The target is a DUF4160 domain-containing protein.

Target sequence: MPAISMFYGIVIYLYFYDDERHKIPHIHAKYQGEDASVSIANGEILAGDIPLSKLRLVQAWIEIHRDALMADWALAVNGQPPFAIEPLR

Starting binder sequence: SRRLSKKEVATLRRTYKRNVAFLQAELRTAKADFVASKRAEREGVPGMTPAERRAQREDDEDLIRNFREFLAAYIRLAKEAFEEIARSQ

Backbone model:
């Protein structure tokens, strides 16, 4: 399970073949032991939770990198390694 | 090194302008939230302890700093990208 970015204590990653729980393209954001699945299309939490301030950082990062994240999603659901994406800073 | 078409460069400029405006709006919202949470810490909020109010204000303050850093980094990245494009034309 590769991390694709990391910023402000948040690790962003994709699971290979991760369309079994949610068919909607999504990433996972991990912060201090908490985990949330977040929609790439609109930044909504699909499952789990992280603090609101960290969610806002993730949502902004998604907005800037949406096209790259959709490409990484397509790679990951097909078992191919996703690319790292520029962190917030 | 592949040259970008005039249409592709124009699309990149629009995308960067849109993303800067988006990050500026996020920063404005974070500043407004900080003003509100600072007032709430001073005056009290039903259902929140003093420690919870202080933590919220601190998170809001940190978020301002985070969005300032992100905005500055994004502007530098865009400037460098367009300088490279200009050199390659």
């Amino acid at each position: 399970m590769p991390a694709i970015s990391m910023f402000y204590g948040i690790v962003i990653y994709l699971y290979f073949y991760d369309d079994e729980r949610h068919k909607i393209p999504h990433i996972h954001a991990k912060y201090q032991g908490e985990d949330a699945s977040v929609s790439i299309a609109n930044g909504e939490i699909l499952a789990g939770d992280i603090p609101l301030s960290k969610l806002r950082l993730v949502q902004a990062w998604i907005e800037i990198h949406r096209d790259a994240l959709m490409a990484d999603w397509a790679l990951a659901v097909n078992g191919q390694p996703p690319f790292a994406i520029e962190p917030l800073r | 090194s592949r040259r970008l078409s005039k249409k592709e460069v124009a699309t990149l400029r629009r995308t960067y302008k849109r993303n800067v405006a988006f990050l500026q709006a996020e920063l404005r919202t974070a500043k407004a939230d900080f003003v509100a949470s600072k007032r709430a810490e001073r005056e009290g909020v039903p259902g929140m302890t003093p420690a919870e109010r202080r933590a919220q204000r601190e998170d809001d303050e940190d978020l301002i700093r985070n969005f300032r850093e992100f905005l500055a980094a994004y502007i530098r990245l865009a400037k460098e990208a367009f300088e490279e494009i200009a050199r390659s034309q």

All structures and effects on binding described here come from computation, not from measurement.

## Design 1: position 22

The binder receives aspartate in place of Phe22, whose ring extends from the first helix to lie against the target's Ala60 and Glu63. The change is predicted to weaken binding greatly, and no reliable complex emerges. Aspartate probably fails because it removes a broad nonpolar surface and puts a negative charge near Glu63. The starting binder remains the parent sequence.

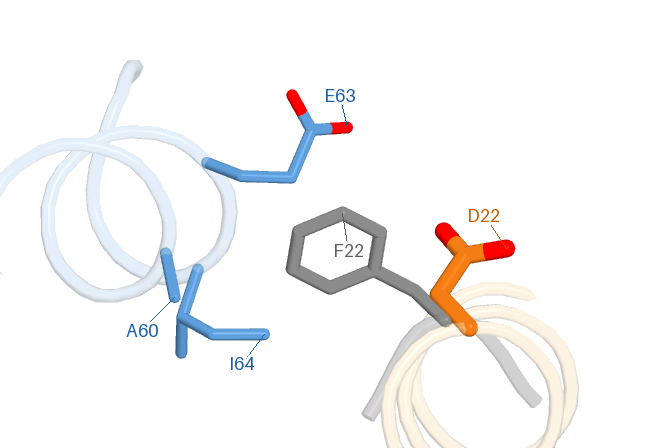
Aspartate (orange) in place of Phe22 (gray), overlaid on the parent pose, with target residues Ala60, Glu63 and Ile64 (blue). The close-ups each come from a single predicted structure, whose polar contacts are dashed; a bond that most other predictions lack is treated as absent in the text.

## Design 2: position 73

This design has tyrosine in place of Ala73, a second-helix residue that just grazes the target's Leu88 and Arg89. The modelled interface deteriorates sharply, leaving the binder's placement uncertain. There may be too little room for an aromatic ring beside this target loop, and alanine stays.

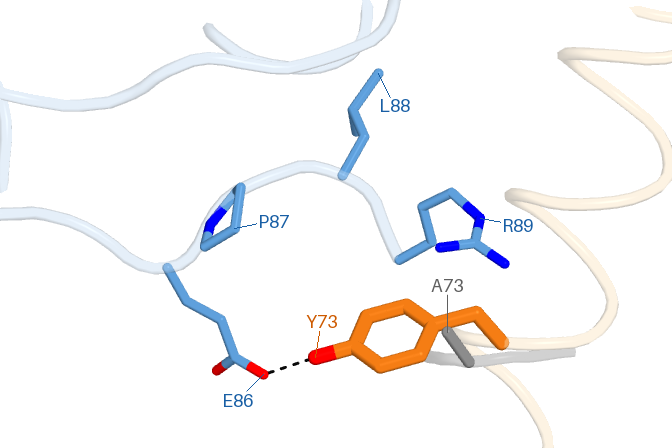
Tyrosine in place of Ala73, with target residues Glu86 to Arg89.

## Design 3: positions 11 and 69

Serine in place of Thr11 comes with asparagine in place of Glu69. Thr11 makes no lasting contact, while Glu69 hydrogen-bonds to the target's Tyr8. The pair is predicted to be beneficial, and this design becomes the parent sequence.

Asn69 keeps the hydrogen bond, and Ser11 remains out of contact. The binder's Phe70 leaves the target's Ile64 and gains contact with its Phe7, Tyr8 and Leu57. A shorter, neutral side chain at 69 may let the helix settle against the Tyr8 loop, although neither change is tested alone.

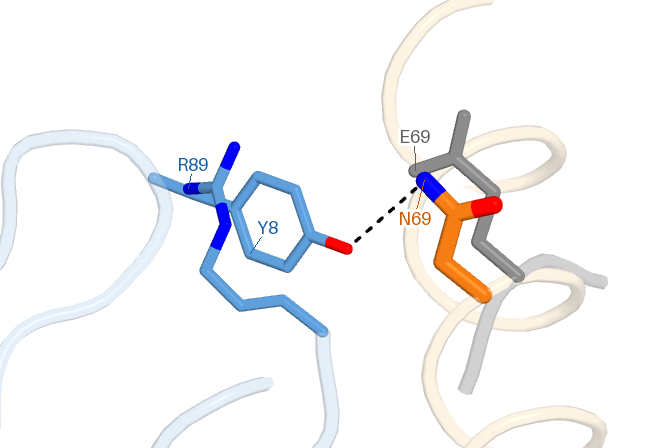
Asparagine in place of Glu69, with the target's Tyr8 and Arg89.

## Design 4: positions 19 and 69

Here the binder has tryptophan in place of Asn19, which rests on the target's Ile64, and methionine in place of Asn69, the partner of its Tyr8. The combination is expected to hurt considerably and is dropped. No dependable bound structure is found. Tryptophan may crowd the target helix, or methionine may sacrifice a useful hydrogen bond.

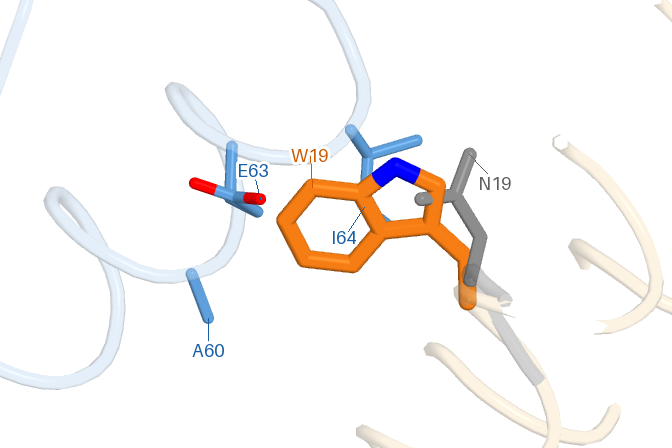
Tryptophan in place of Asn19, overlaid on the parent pose, with the target's Ala60, Glu63 and Ile64.

## Design 5: positions 29 and 73

The changes are tryptophan in place of Thr29, which brushes the target's Arg56, and aspartate in place of Ala73, now seated against its Leu88 and Arg89. They are predicted to diminish binding severely, with no clear docking arrangement, and neither is kept. Pressing a carboxylate against leucine could be costly despite the nearby arginine, though the bulky tryptophan may contribute.

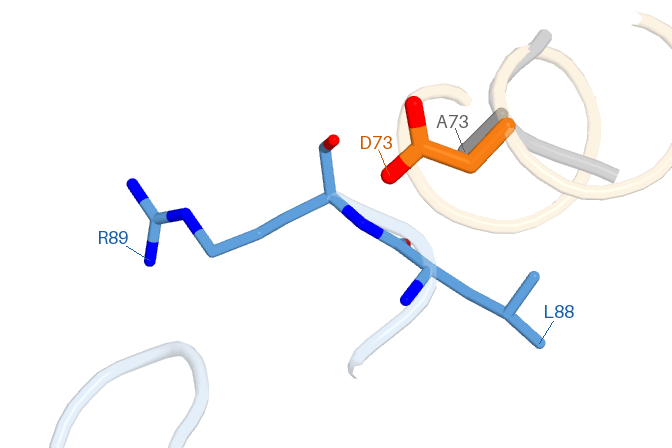
Aspartate in place of Ala73, overlaid on the parent pose, with the target's Leu88 and Arg89.

## Design 6: position 77

Histidine in place of Leu77 alters a side chain that leans on the target's Glu86. This is predicted to be deleterious, so leucine stays. Histidine still touches Glu86 and adds a hydrogen bond to it, but the binder's Asn69 loses its bond to the target's Tyr8. A new polar contact apparently need not repay a disturbance elsewhere.

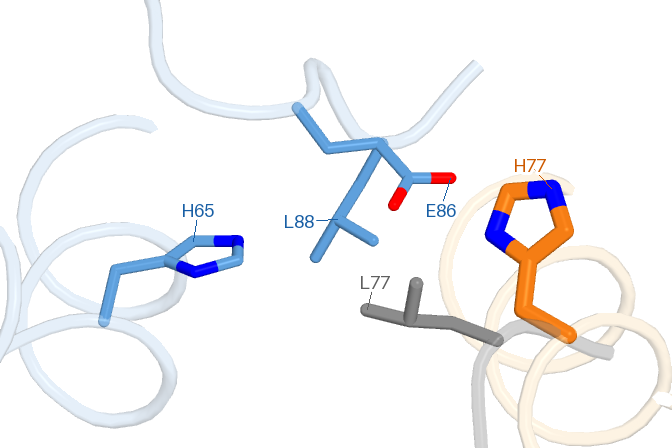
Histidine in place of Leu77, with the target's His65, Glu86 and Leu88.

## Design 7: positions 29 and 76

Valine in place of Thr29, at the fringe of the target's Arg56, accompanies glutamine in place of Arg76, which hydrogen-bonds to the target backbone at Arg89. The modelled interface deteriorates badly, and both are discarded. With no trustworthy complex to inspect, one possibility is that the shorter glutamine cannot reach that backbone.

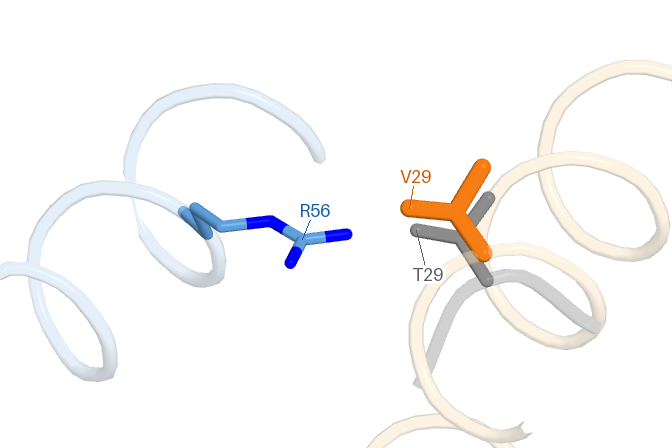
Valine in place of Thr29, with the target's Arg56.

## Design 8: positions 63 and 66

This design carries tyrosine in place of Leu63 and tryptophan in place of Asn66. Leu63 lies across the target's Ser53, Arg56 and Leu57, and Asn66 meets its Tyr8 and Leu57. The pair is predicted to weaken binding drastically and is set aside. The binder finds no settled position, plausibly because two large rings overfill a closely fitted region.

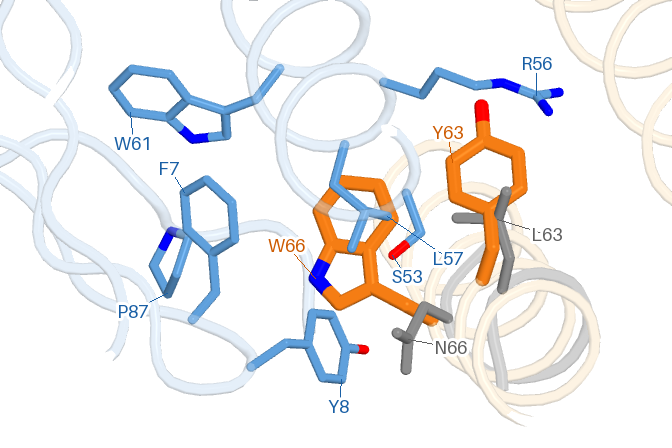
Tyrosine in place of Leu63 and tryptophan in place of Asn66, overlaid on the parent pose, with target residues including Tyr8, Ser53, Arg56 and Leu57.

## Design 9: positions 64 and 70

The binder takes valine in place of its own Ile64, which has no consistent target contact, and methionine in place of Phe70, which touches the target's Phe7, Tyr8, Leu57, Ala60, Trp61 and Leu88. Together they are predicted to boost binding, and both enter the parent sequence.

Met70 contacts the target's Leu57, Ala60, Trp61 and Ile64. Both Met70 and Asn66 form backbone hydrogen bonds with the target's Tyr8, and the binder's Asp59 bonds to the target's Ser53. In exchange, Asn69 loses its hydrogen bond, Ala73 loses its loop contacts, and the binder's Arg76 approaches the like-charged target Arg89. Flexible methionine may let the helix seat better than a rigid ring does, though valine could share the credit.

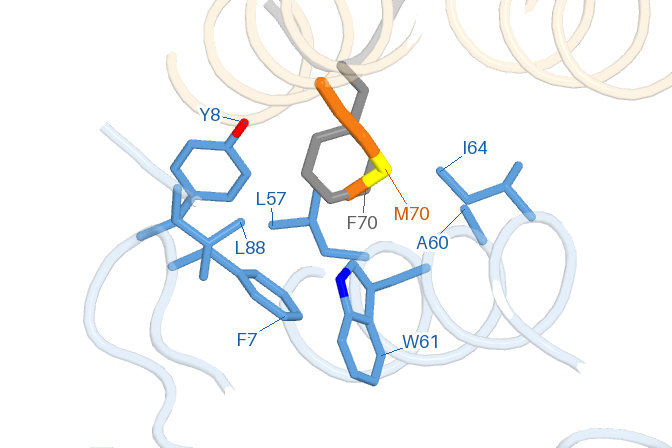
Methionine in place of Phe70, with target residues including Tyr8, Leu57, Ala60, Trp61 and Ile64.

## Design 10: position 66

Next comes lysine in place of Asn66, which nestles against the target's Tyr8 and Leu57 and makes a backbone hydrogen bond with Tyr8. The change is predicted to be strongly deleterious, and asparagine stays. No credible complex forms, perhaps because a long, charged side chain is poorly solvated between these largely nonpolar neighbours.

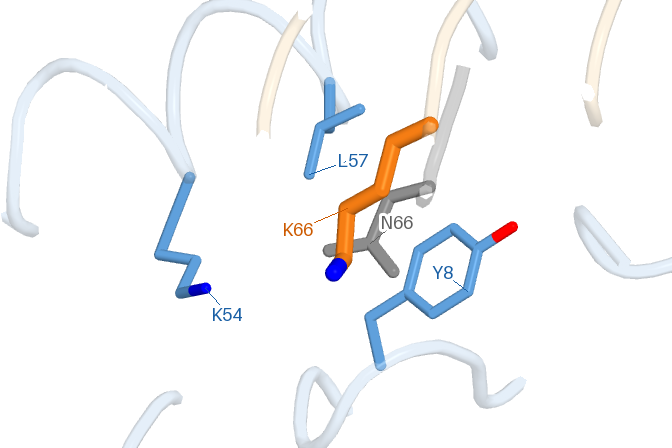
Lysine in place of Asn66, with the target's Tyr8, Lys54 and Leu57.

## Design 11: positions 74 and 77

Glutamine in place of Tyr74 is paired with valine in place of Leu77. The old residues touch the target's Ile64 and Glu86, respectively. This is expected to hurt greatly, and the parent sequence stands. The bound arrangement becomes uncertain, possibly because polar glutamine and short valine both offer less hydrophobic surface.

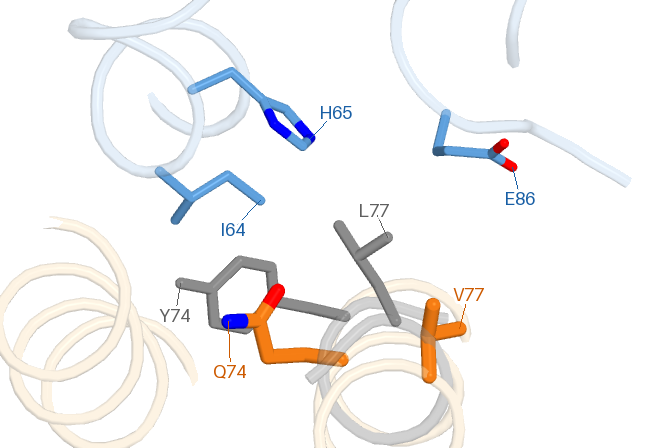
Glutamine in place of Tyr74 and valine in place of Leu77, overlaid on the parent pose, with the target's Ile64, His65 and Glu86.

## Design 12: position 74

The sole change is isoleucine in place of Tyr74, the ring beside the target's Ile64. It is predicted to strengthen binding and joins the parent sequence.

Ile74 reaches both Ile64 and Leu88 of the target. The binder's Ala73 regains Leu88 and its Asp62 forms a salt bridge with the target's Lys54, while Met70 withdraws from the target's Leu57, Ala60 and Ile64. A compact, nonpolar side chain seems to suit this spot between helix and loop, consistent with the result for glutamine.

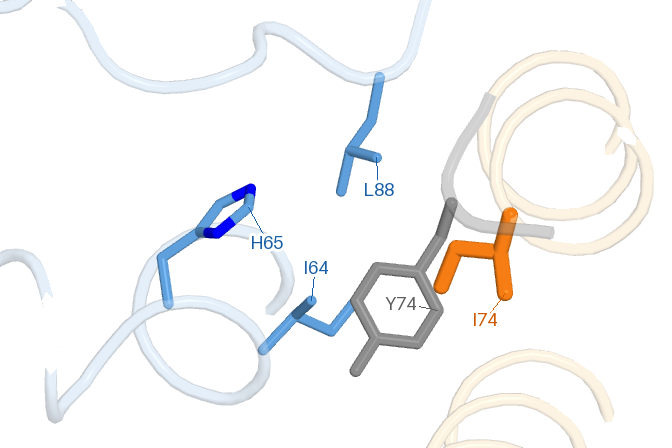
Isoleucine in place of Tyr74, with the target's Ile64, His65 and Leu88.

## Design 13: positions 33 and 59

This design has isoleucine in place of Asp33, which forms a salt bridge with the target's Arg56, and tyrosine in place of Asp59, which hydrogen-bonds to its Ser53. The pair is predicted to diminish binding steeply and is not kept. No convincing complex remains, probably because acidic groups are withdrawn from a positively charged stretch of the target. Either change could be responsible.

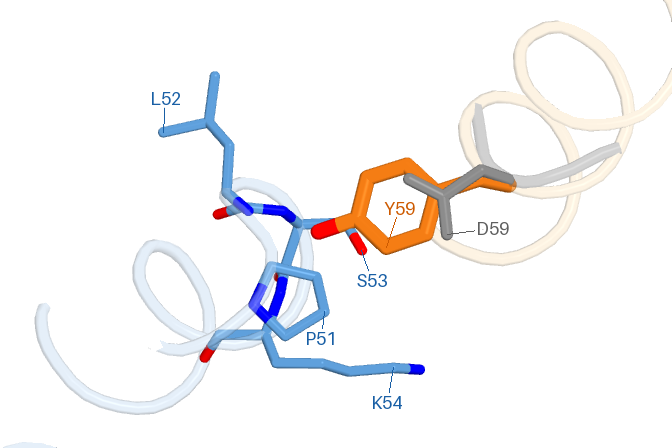
Tyrosine in place of Asp59, overlaid on the parent pose, with target residues Pro51 to Lys54.

## Design 14: positions 59 and 67

Threonine in place of Asp59, the partner of the target's Ser53, accompanies tyrosine in place of Phe67, which covers its Arg56, Leu57 and Ala60. The modelled interface deteriorates severely, with no reliable placement, and both are rejected. Tyrosine may bury an unpaired hydroxyl, and threonine may fail to reproduce aspartate's hydrogen bond.

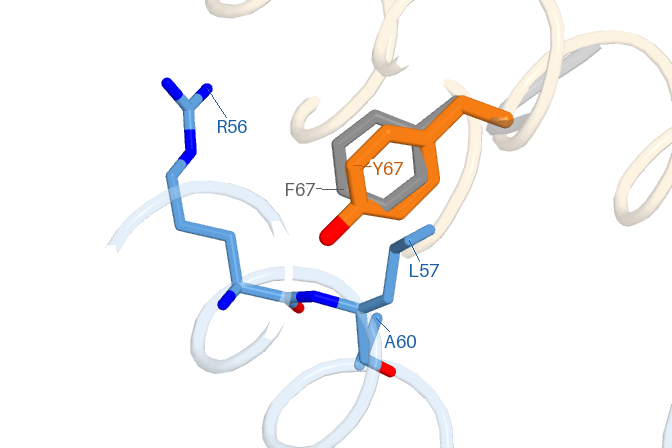
Tyrosine in place of Phe67, overlaid on the parent pose, with the target's Arg56, Leu57 and Ala60.

## Design 15: positions 22 and 29

The binder receives lysine in place of Phe22, which lies on the target's Ala60 and Glu63, and glutamine in place of Thr29, which skims its Arg56. The changes are predicted to be highly deleterious and are dropped. Although lysine could pair with Glu63, no well-defined complex appears. Taken with the aspartate variant, this suggests that neither charge replaces the ring's packing.

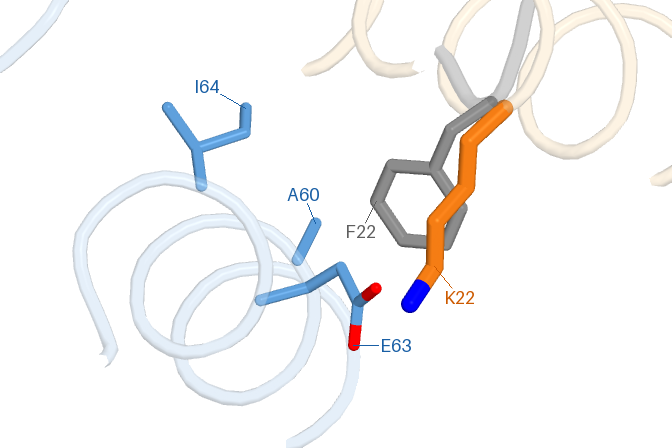
Lysine in place of Phe22, overlaid on the parent pose, with the target's Ala60, Glu63 and Ile64.

## Design 16: positions 29 and 62

Tyrosine in place of Thr29, in glancing contact with the target's Arg56, comes with glutamate in place of Asp62, the salt-bridge partner of its Lys54. The pair is predicted to be neutral, so the parent sequence is retained. Glu62 preserves the bridge, and Tyr29 scarcely meets Arg56. This tolerance suggests, without proving, that the earlier designs altering position 29 suffer mainly from their other changes.

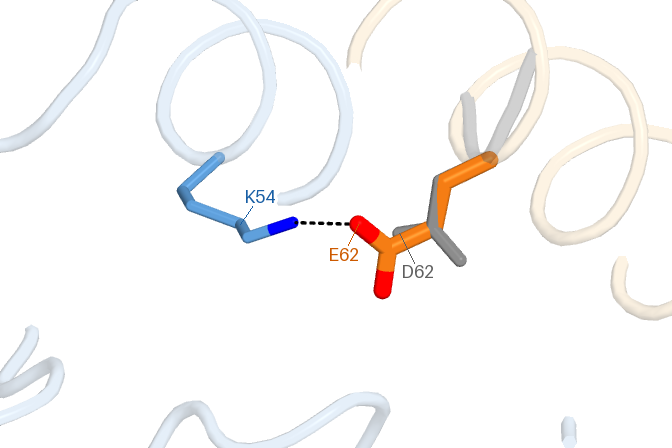
Glutamate in place of Asp62, with the target's Lys54.

## What the predictions favor

The best overall is design 12, which differs from the start by Ser11, Val64, Asn69, Met70 and Ile74. Together these changes are predicted to strengthen binding greatly, and the interface is modelled with confidence.

Final binder sequence: SRRLSKKEVASLRRTYKRNVAFLQAELRTAKADFVASKRAEREGVPGMTPAERRAQREDDEDLVRNFRNMLAAIIRLAKEAFEEIARSQ

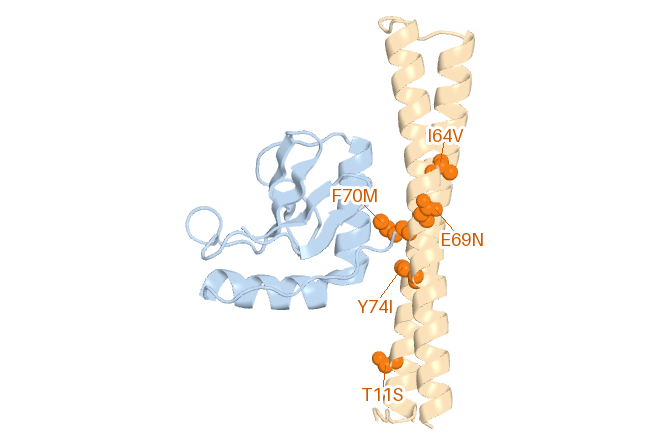
The final complex, with the target pale blue, the binder pale orange and side chains that differ from the start as orange spheres.

The predictions favor a nonpolar core, formed by the binder's Phe22, Leu23, Leu63 and Phe67, along the target helix bearing Leu57, Ala60 and Ile64. Toward the target's Tyr8 and Leu88, the preferred binder has flexible methionine at 70, small alanine at 73 and compact isoleucine at 74, with leucine at 77 beside the target's Glu86. Modest, neutral asparagines suit binder positions 19, 66 and 69. Acidic side chains at 33, 59 and 62 complement the target's Arg56, Ser53 and Lys54, respectively.

Single changes argue against aspartate at binder position 22, lysine at 66, tyrosine at 73 and histidine at 77. Paired changes caution, less specifically, against large rings at 19, 63 and 66, added polarity at 67 and 73, and removal of the acids at 33 and 59.